Client: Which surface of the target does this nanobody cover?

Consultant: A patch of strands, with neighbouring loops and helices, on a MerR family transcriptional regulator from Cyclobacterium. It mixes hydrophobic and acidic side chains. All structures and outcomes here are model predictions, and experiments might disagree.

Client: The target sequence is: MNNLSEEHVSLEQFCRSCNIESTFVYSLAEQDLCEIIIIEEKTYVLQEDLALLERLSRLHYDMEINMEGLYAIAHLQEKIESLKEEVRSLSRKLDRHQ

The starting nanobody, numbered sequentially rather than by an antibody scheme, is: ELQLVESGGGLVQAGGSLTVSCAASGFTVSIYVMGWSRQAPGKERELVAYITHRGRIVYEDTVKGRFTISRDNAKNTLYLQMNSLKPEDTAMYYCARFDEGSDPKDYWGQGTQVTVSG

The two are predicted to dock like this:
Amino acid sequence: MNNLSEEHVSLEQFCRSCNIESTFVYSLAEQDLCEIIIIEEKTYVLQEDLALLERLSRLHYDMEINMEGLYAIAHLQEKIESLKEEVRSLSRKLDRHQ
Amino acid sequence: ELQLVESGGGLVQAGGSLTVSCAASGFTVSIYVMGWSRQAPGKERELVAYITHRGRIVYEDTVKGRFTISRDNAKNTLYLQMNSLKPEDTAMYYCARFDEGSDPKDYWGQGTQVTVSG
Repeated sequence: MNNLSEEHVSLEQFCRSCNIESTFVYSLAEQDLCEIIIIEEKTYVLQEDLALLERLSRLHYDMEINMEGLYAIAHLQEKIESLKEEVRSLSRKLDRHQ
Repeated sequence: ELQLVESGGGLVQAGGSLTVSCAASGFTVSIYVMGWSRQAPGKERELVAYITHRGRIVYEDTVKGRFTISRDNAKNTLYLQMNSLKPEDTAMYYCARFDEGSDPKDYWGQGTQVTVSG
């Protein structure tokens, strides 16, 4: 099947263009830090995830953060976004009372 | 034994709607990338839609806005709701479980025929 939309980016091409080891991306996927899509033995990442992958790679390669640290950072960022949404929801409710 | 059984195909007029189903056994659909492909006579099989284990959904461009993929975890079943059907949607529709990385093998069902007249 070669009718994949433009949102599918070849993992090999992405890794080569960003000087990232593909094994690093597979390790991220195994830890649920990113998603890879394997279709007919070809591996892709979604275009909307490229910014995340670039950020994780800079943390790992440039700042020497190991996989355990990346997992902790990702988890904390999810909690922060959840709390931000809760604050927005409560702020909307408070506004309705005024 | 791993099985994917498609059903719900048939003949429908252009502009009509049809839902096809895929009953899975031998594995849990919610922990895999599950999807639909189709093959029209004389053409190569093409991807239609998939849903990832995280619940992210991707559609092929020509079906966006017309087709809806979903899964029912309690029934271990994948669905494709097809609206605003066109003659070019005529094809054999296959349910698929895609590779998860540790076992590089895609699994396919036998298919269900969808024919759109008009």

Tell me what proline in place of His53, with isoleucine in place of Gly101, does to affinity.

Consultant: It raises predicted affinity, so this design becomes the parent, the reference for further changes. In CDR3, Gly101 only grazes target Ile38, whereas Ile101 rests against target Tyr26, Glu30 and Ile36. In CDR2, Pro53 has less contact with target Glu35 than histidine does. Added hydrophobic burial is a plausible cause, but the changes come together and the pose shifts, rearranging other contacts.

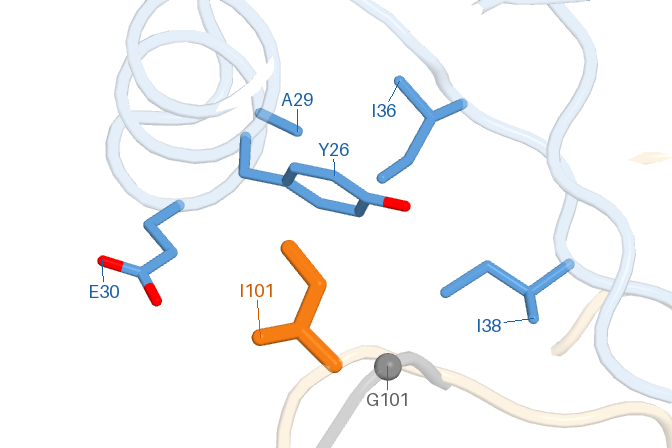
Isoleucine (orange) in place of Gly101 (gray), with target residues in blue, including Tyr26, Glu30 and Ile36. Each close-up shows one of several predicted models, with close polar atoms joined by dashes; a bond that most other predictions lack is treated as absent in the text.

Client: Choose one label for methionine in place of Asp99: beneficial, detrimental or neutral.

Consultant: Beneficial in the model, and carried forward. Both CDR3 residues lie against target Ile38, although a backbone hydrogen bond to it disappears, as does binder Ile101's contact with target Glu30. Methionine probably suits a hydrophobic neighbour on an acidic surface better. Binder Asp106 also no longer sits near the like charge of target Glu40.

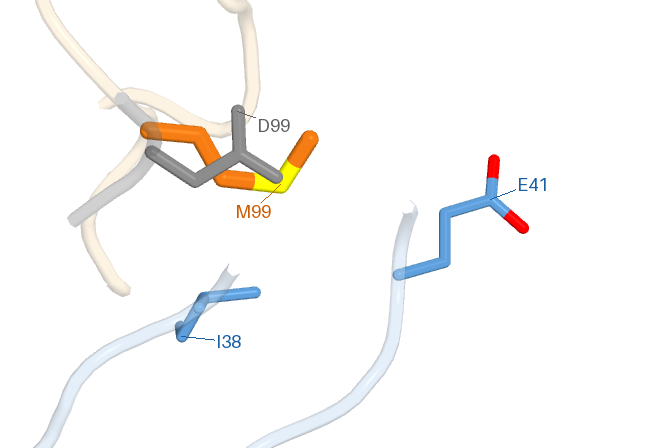
Methionine in place of Asp99, beside target Ile38 and Glu41.

Client: So if I introduce glycine in place of Thr52, does binding go down?

Consultant: Yes, predicted binding drops sharply, and the parent stays. Thr52 in CDR2 hydrogen-bonds to target Glu35 and fits against both Glu35 and Ile37. Glycine has no side chain for either job, which may be why no reliable pose emerges.

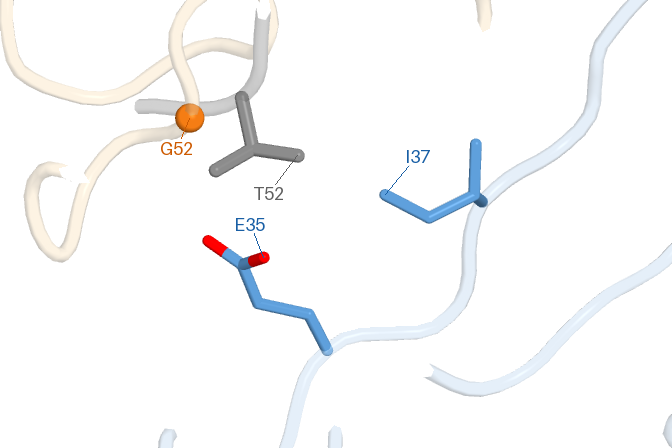
Glycine in place of Thr52, beside target Glu35 and Ile37.

Client: Were the binder to carry serine in place of Ile31, how would it fare?

Consultant: Likely better than the parent, which it replaces. Neither residue at this CDR1 position touches the target consistently, so the contacts do not explain the predicted gain.

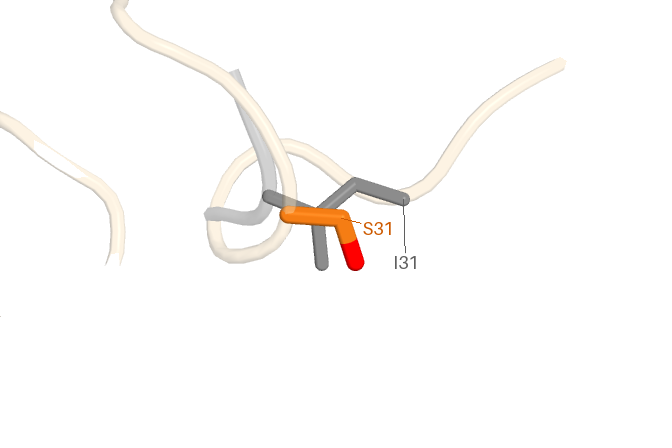
Serine in place of Ile31, with no target residue near enough to draw.

Client: True or false: tyrosine in place of Thr52, with alanine in place of Pro53, would cost some binding.

Consultant: True, the predicted loss is large, and neither change is kept. The model cannot place this design with confidence. A bulky ring may not fit where threonine meets target Glu35 and Ile37, though losing proline's rigidity could also matter.

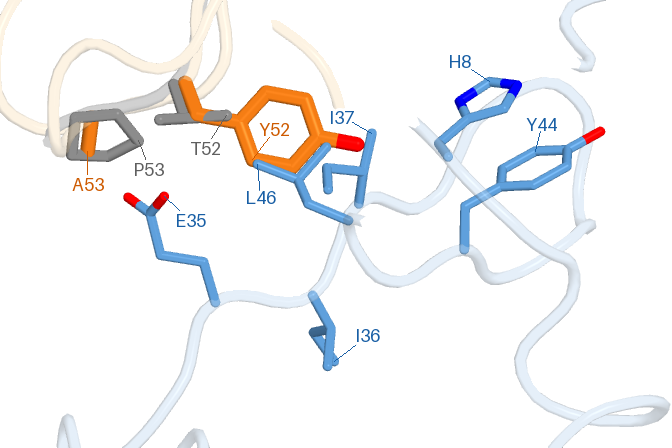
Tyrosine in place of Thr52 and alanine in place of Pro53, laid onto the parent's pose near target Glu35, Ile36 and Ile37.

Client: Tell me what phenylalanine in place of Tyr50 does to affinity.

Consultant: It lowers computed affinity, so tyrosine stays. Tyr50 in CDR2 hydrogen-bonds to target His8 and nestles against His8, Ile37 and Ile39. Phenylalanine keeps both isoleucine contacts but loses the histidine entirely, suggesting that the hydroxyl matters.

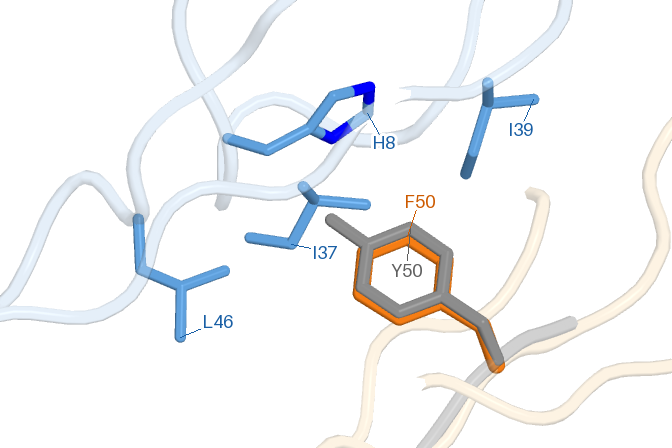
Phenylalanine in place of Tyr50, among target His8, Ile37, Ile39 and Leu46.

Client: Is alanine in place of Thr52, with glutamate in place of Ile57, beneficial, detrimental or neutral?

Consultant: Strongly detrimental, by prediction, and the parent stands. There is no dependable pose to inspect. Alanine cannot make threonine's hydrogen bond to target Glu35. Ile57, also in CDR2, has no stable target contact, but glutamate there adds negative charge to a loop facing an acidic patch. Either change could be responsible.

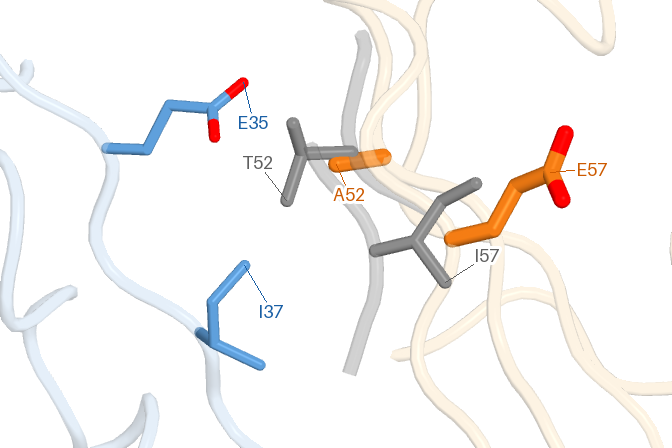
Alanine in place of Thr52 and glutamate in place of Ile57, with target Glu35 and Ile37.

Client: If I introduce tyrosine in place of both Arg54 and Phe98, does binding go down?

Consultant: Yes, modelled binding falls steeply, and both changes are dropped. In the parent, Arg54 in CDR2 forms a salt bridge with target Asp32 and hydrogen-bonds to its backbone. It also touches target Cys34 and Glu35, bonding to the latter through its own backbone. Phe98 in CDR3 leans on target Ile39. The new design has no trustworthy pose, and this pair cannot apportion the loss.

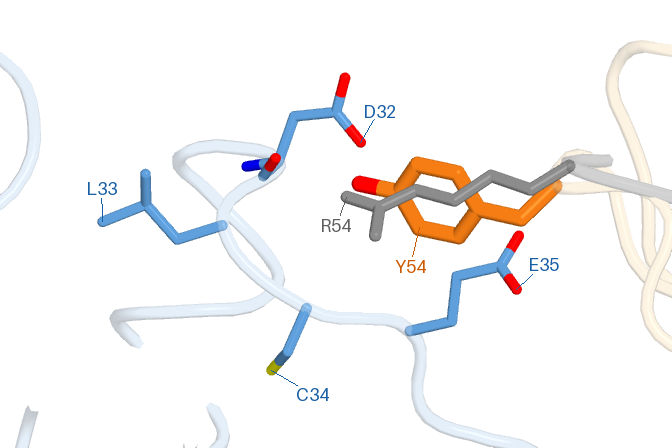
Tyrosine in place of Arg54, laid onto the parent's pose near target Asp32, Cys34 and Glu35.

Client: Were the binder to carry aspartate in place of Tyr50, how would it compare?

Consultant: Likely far worse than the parent, which is retained. Aspartate still hydrogen-bonds to target His8, but the ring's packing against target His8, Ile37 and Ile39 is gone. The bond alone seems insufficient, and a charge beside those isoleucines is probably costly.

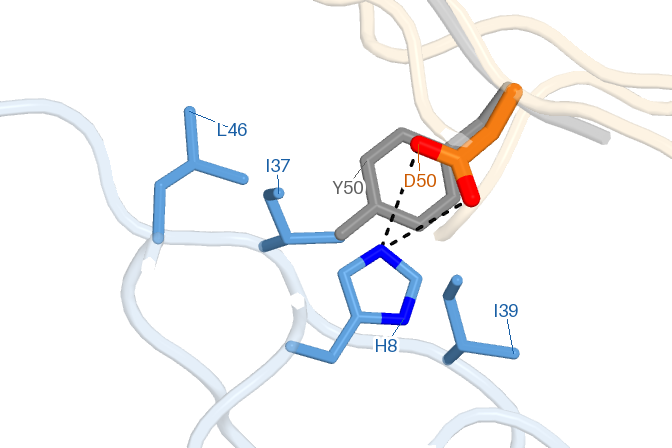
Aspartate in place of Tyr50, among target His8, Ile37 and Ile39.

Client: True or false: isoleucine in place of Tyr50 would cost some binding.

Consultant: True, some predicted binding is lost, so Tyr50 remains. Isoleucine reaches only target Ile37, and binder Val33 loses its own contact with that residue. Hydrophobicity apparently cannot replace tyrosine's reach and hydroxyl.

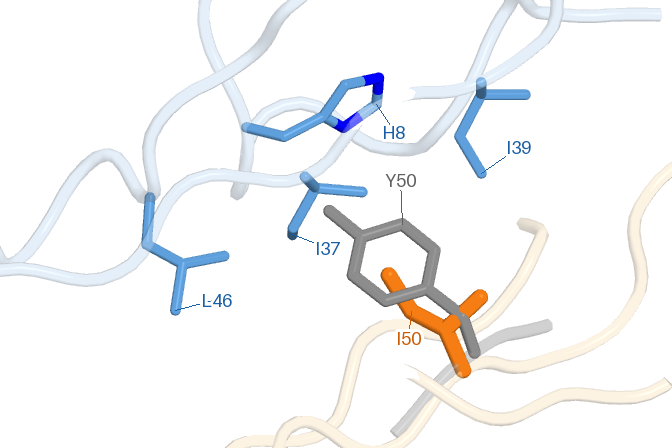
Isoleucine in place of Tyr50, among target His8, Ile37 and Ile39.

Client: Tell me what serine in place of Pro53, with glycine in place of Ile101, does to affinity.

Consultant: It greatly lowers expected affinity, and the parent is unchanged. Serine, like proline, only brushes target Glu35, while glycine gives up isoleucine's contacts with target Tyr26 and Ile36. New contacts from binder Asp106 and Trp108 to target Glu40 do not compensate. Lost hydrophobic packing looks the likelier cause, although both changes could loosen their loops.

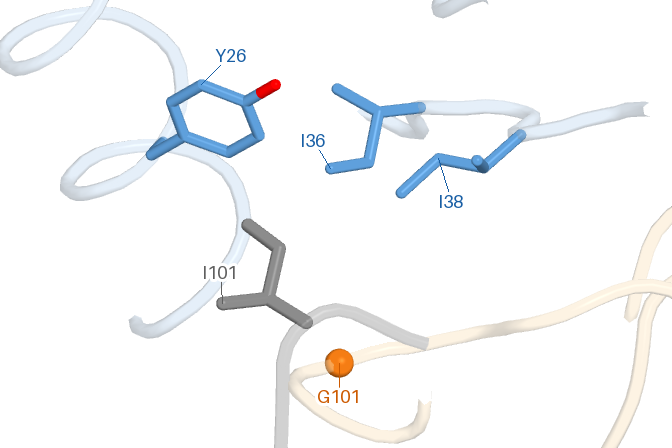
Glycine in place of Ile101, near target Tyr26, Ile36 and Ile38.

Client: Choose a label for tyrosine in place of Met99: beneficial, detrimental or neutral.

Consultant: Detrimental in the prediction, so methionine stays. Both residues contact target Ile38, but with tyrosine, binder Ile101 loses touch with target Tyr26. The rigid ring may disturb how CDR3 settles.

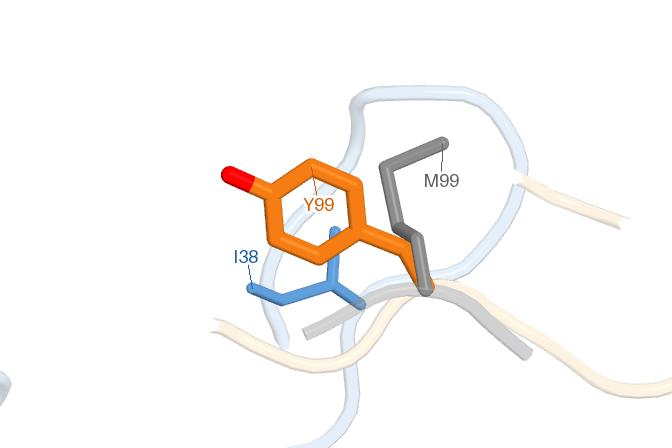
Tyrosine in place of Met99, beside target Ile38.

Client: If I introduce leucine in place of Arg54 and serine in place of Glu100, does binding go down?

Consultant: No, predicted binding holds about steady, and the parent is kept. Leucine loses the contacts with target Asp32 and Cys34, yet retains the packing and backbone hydrogen bond to target Glu35. Either residue at CDR3 position 100 merely skims target Ile38. The salt bridge therefore looks dispensable, unless removing the binder's glutamate offsets its loss.

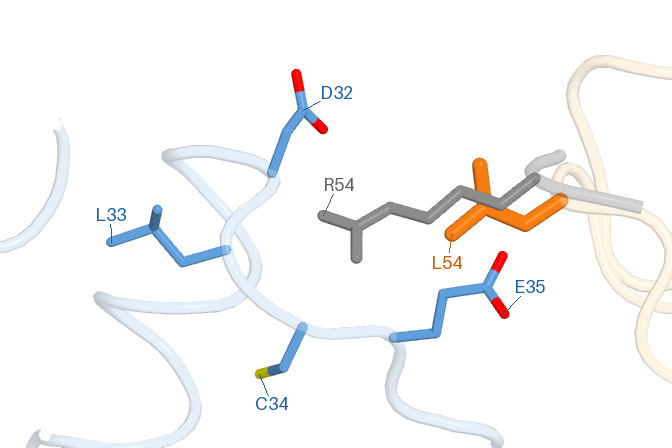
Leucine in place of Arg54, near target Asp32, Cys34 and Glu35.

Client: How would the binder fare with valine in place of Ile101?

Consultant: Likely on par with the parent, which keeps isoleucine. Valine, one carbon smaller, holds on to target Tyr26 but loses target Ile36. That suggests the aromatic ring is the more important partner.

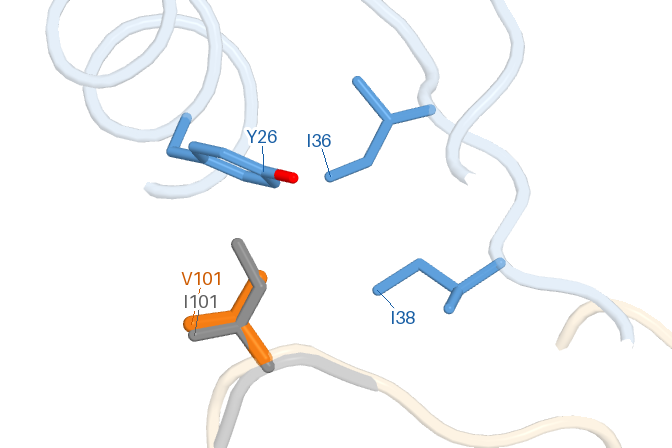
Valine in place of Ile101, near target Tyr26, Ile36 and Ile38.

Client: True or false: tyrosine in place of Arg54, alone, would cost some binding.

Consultant: True, the computed loss is large, and arginine stays. Its contacts with target Asp32, Cys34 and Glu35 give way to an uncertain pose, even with binder Phe98 intact. Since the leucine design is tolerated, poor accommodation of the ring seems a better explanation than lost charge.

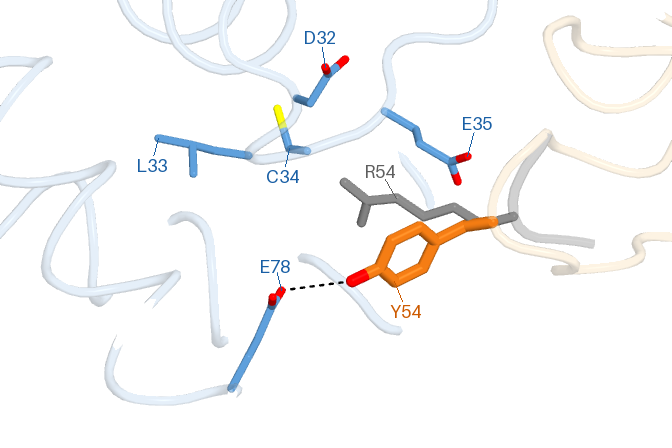
Tyrosine in place of Arg54, with target residues including Asp32, Cys34 and Glu35.

Client: Tell me what glycine in place of Pro53, with threonine in place of Arg54, does to affinity.

Consultant: It lowers predicted affinity, and neither change is adopted. Threonine keeps the packing and backbone bond to target Glu35 and adds another hydrogen bond there, but loses target Asp32 and Cys34. Binder position 53 still scarcely meets the target. The leucine design loses the same contacts without penalty, so glycine's flexibility or threonine's shape may be the cause.

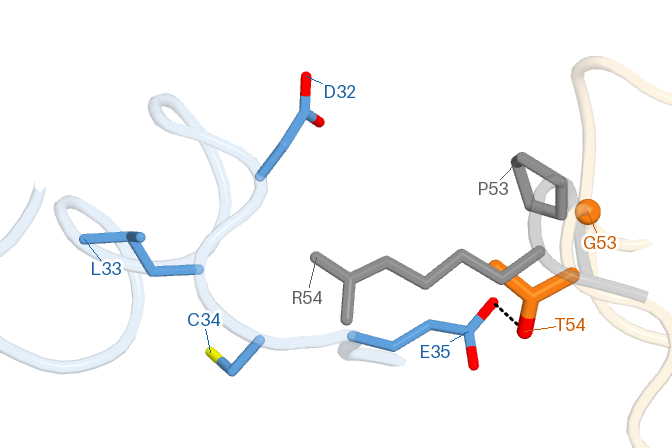
Threonine in place of Arg54 and glycine in place of Pro53, near target Asp32, Cys34 and Glu35.

Client: Which design ranks best overall?

Consultant: The one carrying Ser31, Pro53, Met99 and Ile101. It is predicted to bind far better than the start, with a confidently modelled interface.

Its sequence is: ELQLVESGGGLVQAGGSLTVSCAASGFTVSSYVMGWSRQAPGKERELVAYITPRGRIVYEDTVKGRFTISRDNAKNTLYLQMNSLKPEDTAMYYCARFMEISDPKDYWGQGTQVTVSG

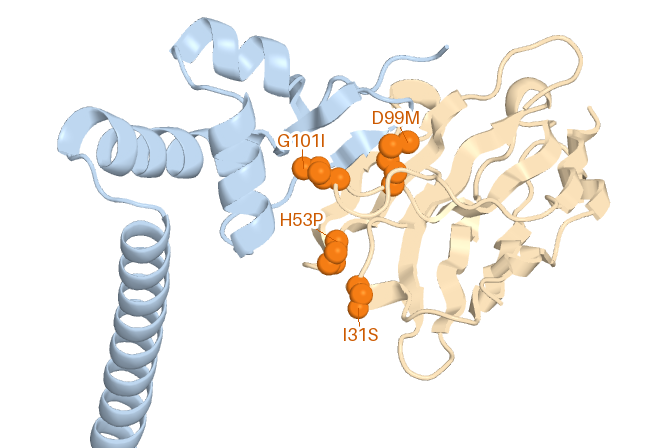
The whole final complex, with the target pale blue, the binder pale orange and side chains that differ from the start as orange spheres.

Client: What does this target want from a binder?

Consultant: The predictions favor hydrophobic cover for its isoleucines, bordered by well-placed polar groups. In CDR2, that means tyrosine at 50, spanning target His8, Ile37 and Ile39, and threonine at 52, bonding to target Glu35. Position 54 suits arginine, or leucine at least alongside Ser100. Binder Arg56 pairs with target Glu35 and Asp49, though no design tests it.

In CDR3, they favor flexible, nonpolar methionine at 99 against target Ile38, and isoleucine or valine at 101 against target Tyr26, while binder Phe98 covers target Ile39. Serine is favored at binder position 31 for unclear reasons, and Pro53's own contribution is unresolved. On the binder, the predictions argue against losing either ring or hydroxyl at 50, replacing Thr52, placing tyrosine at 54 or 99, and probably leaving 101 without a side chain.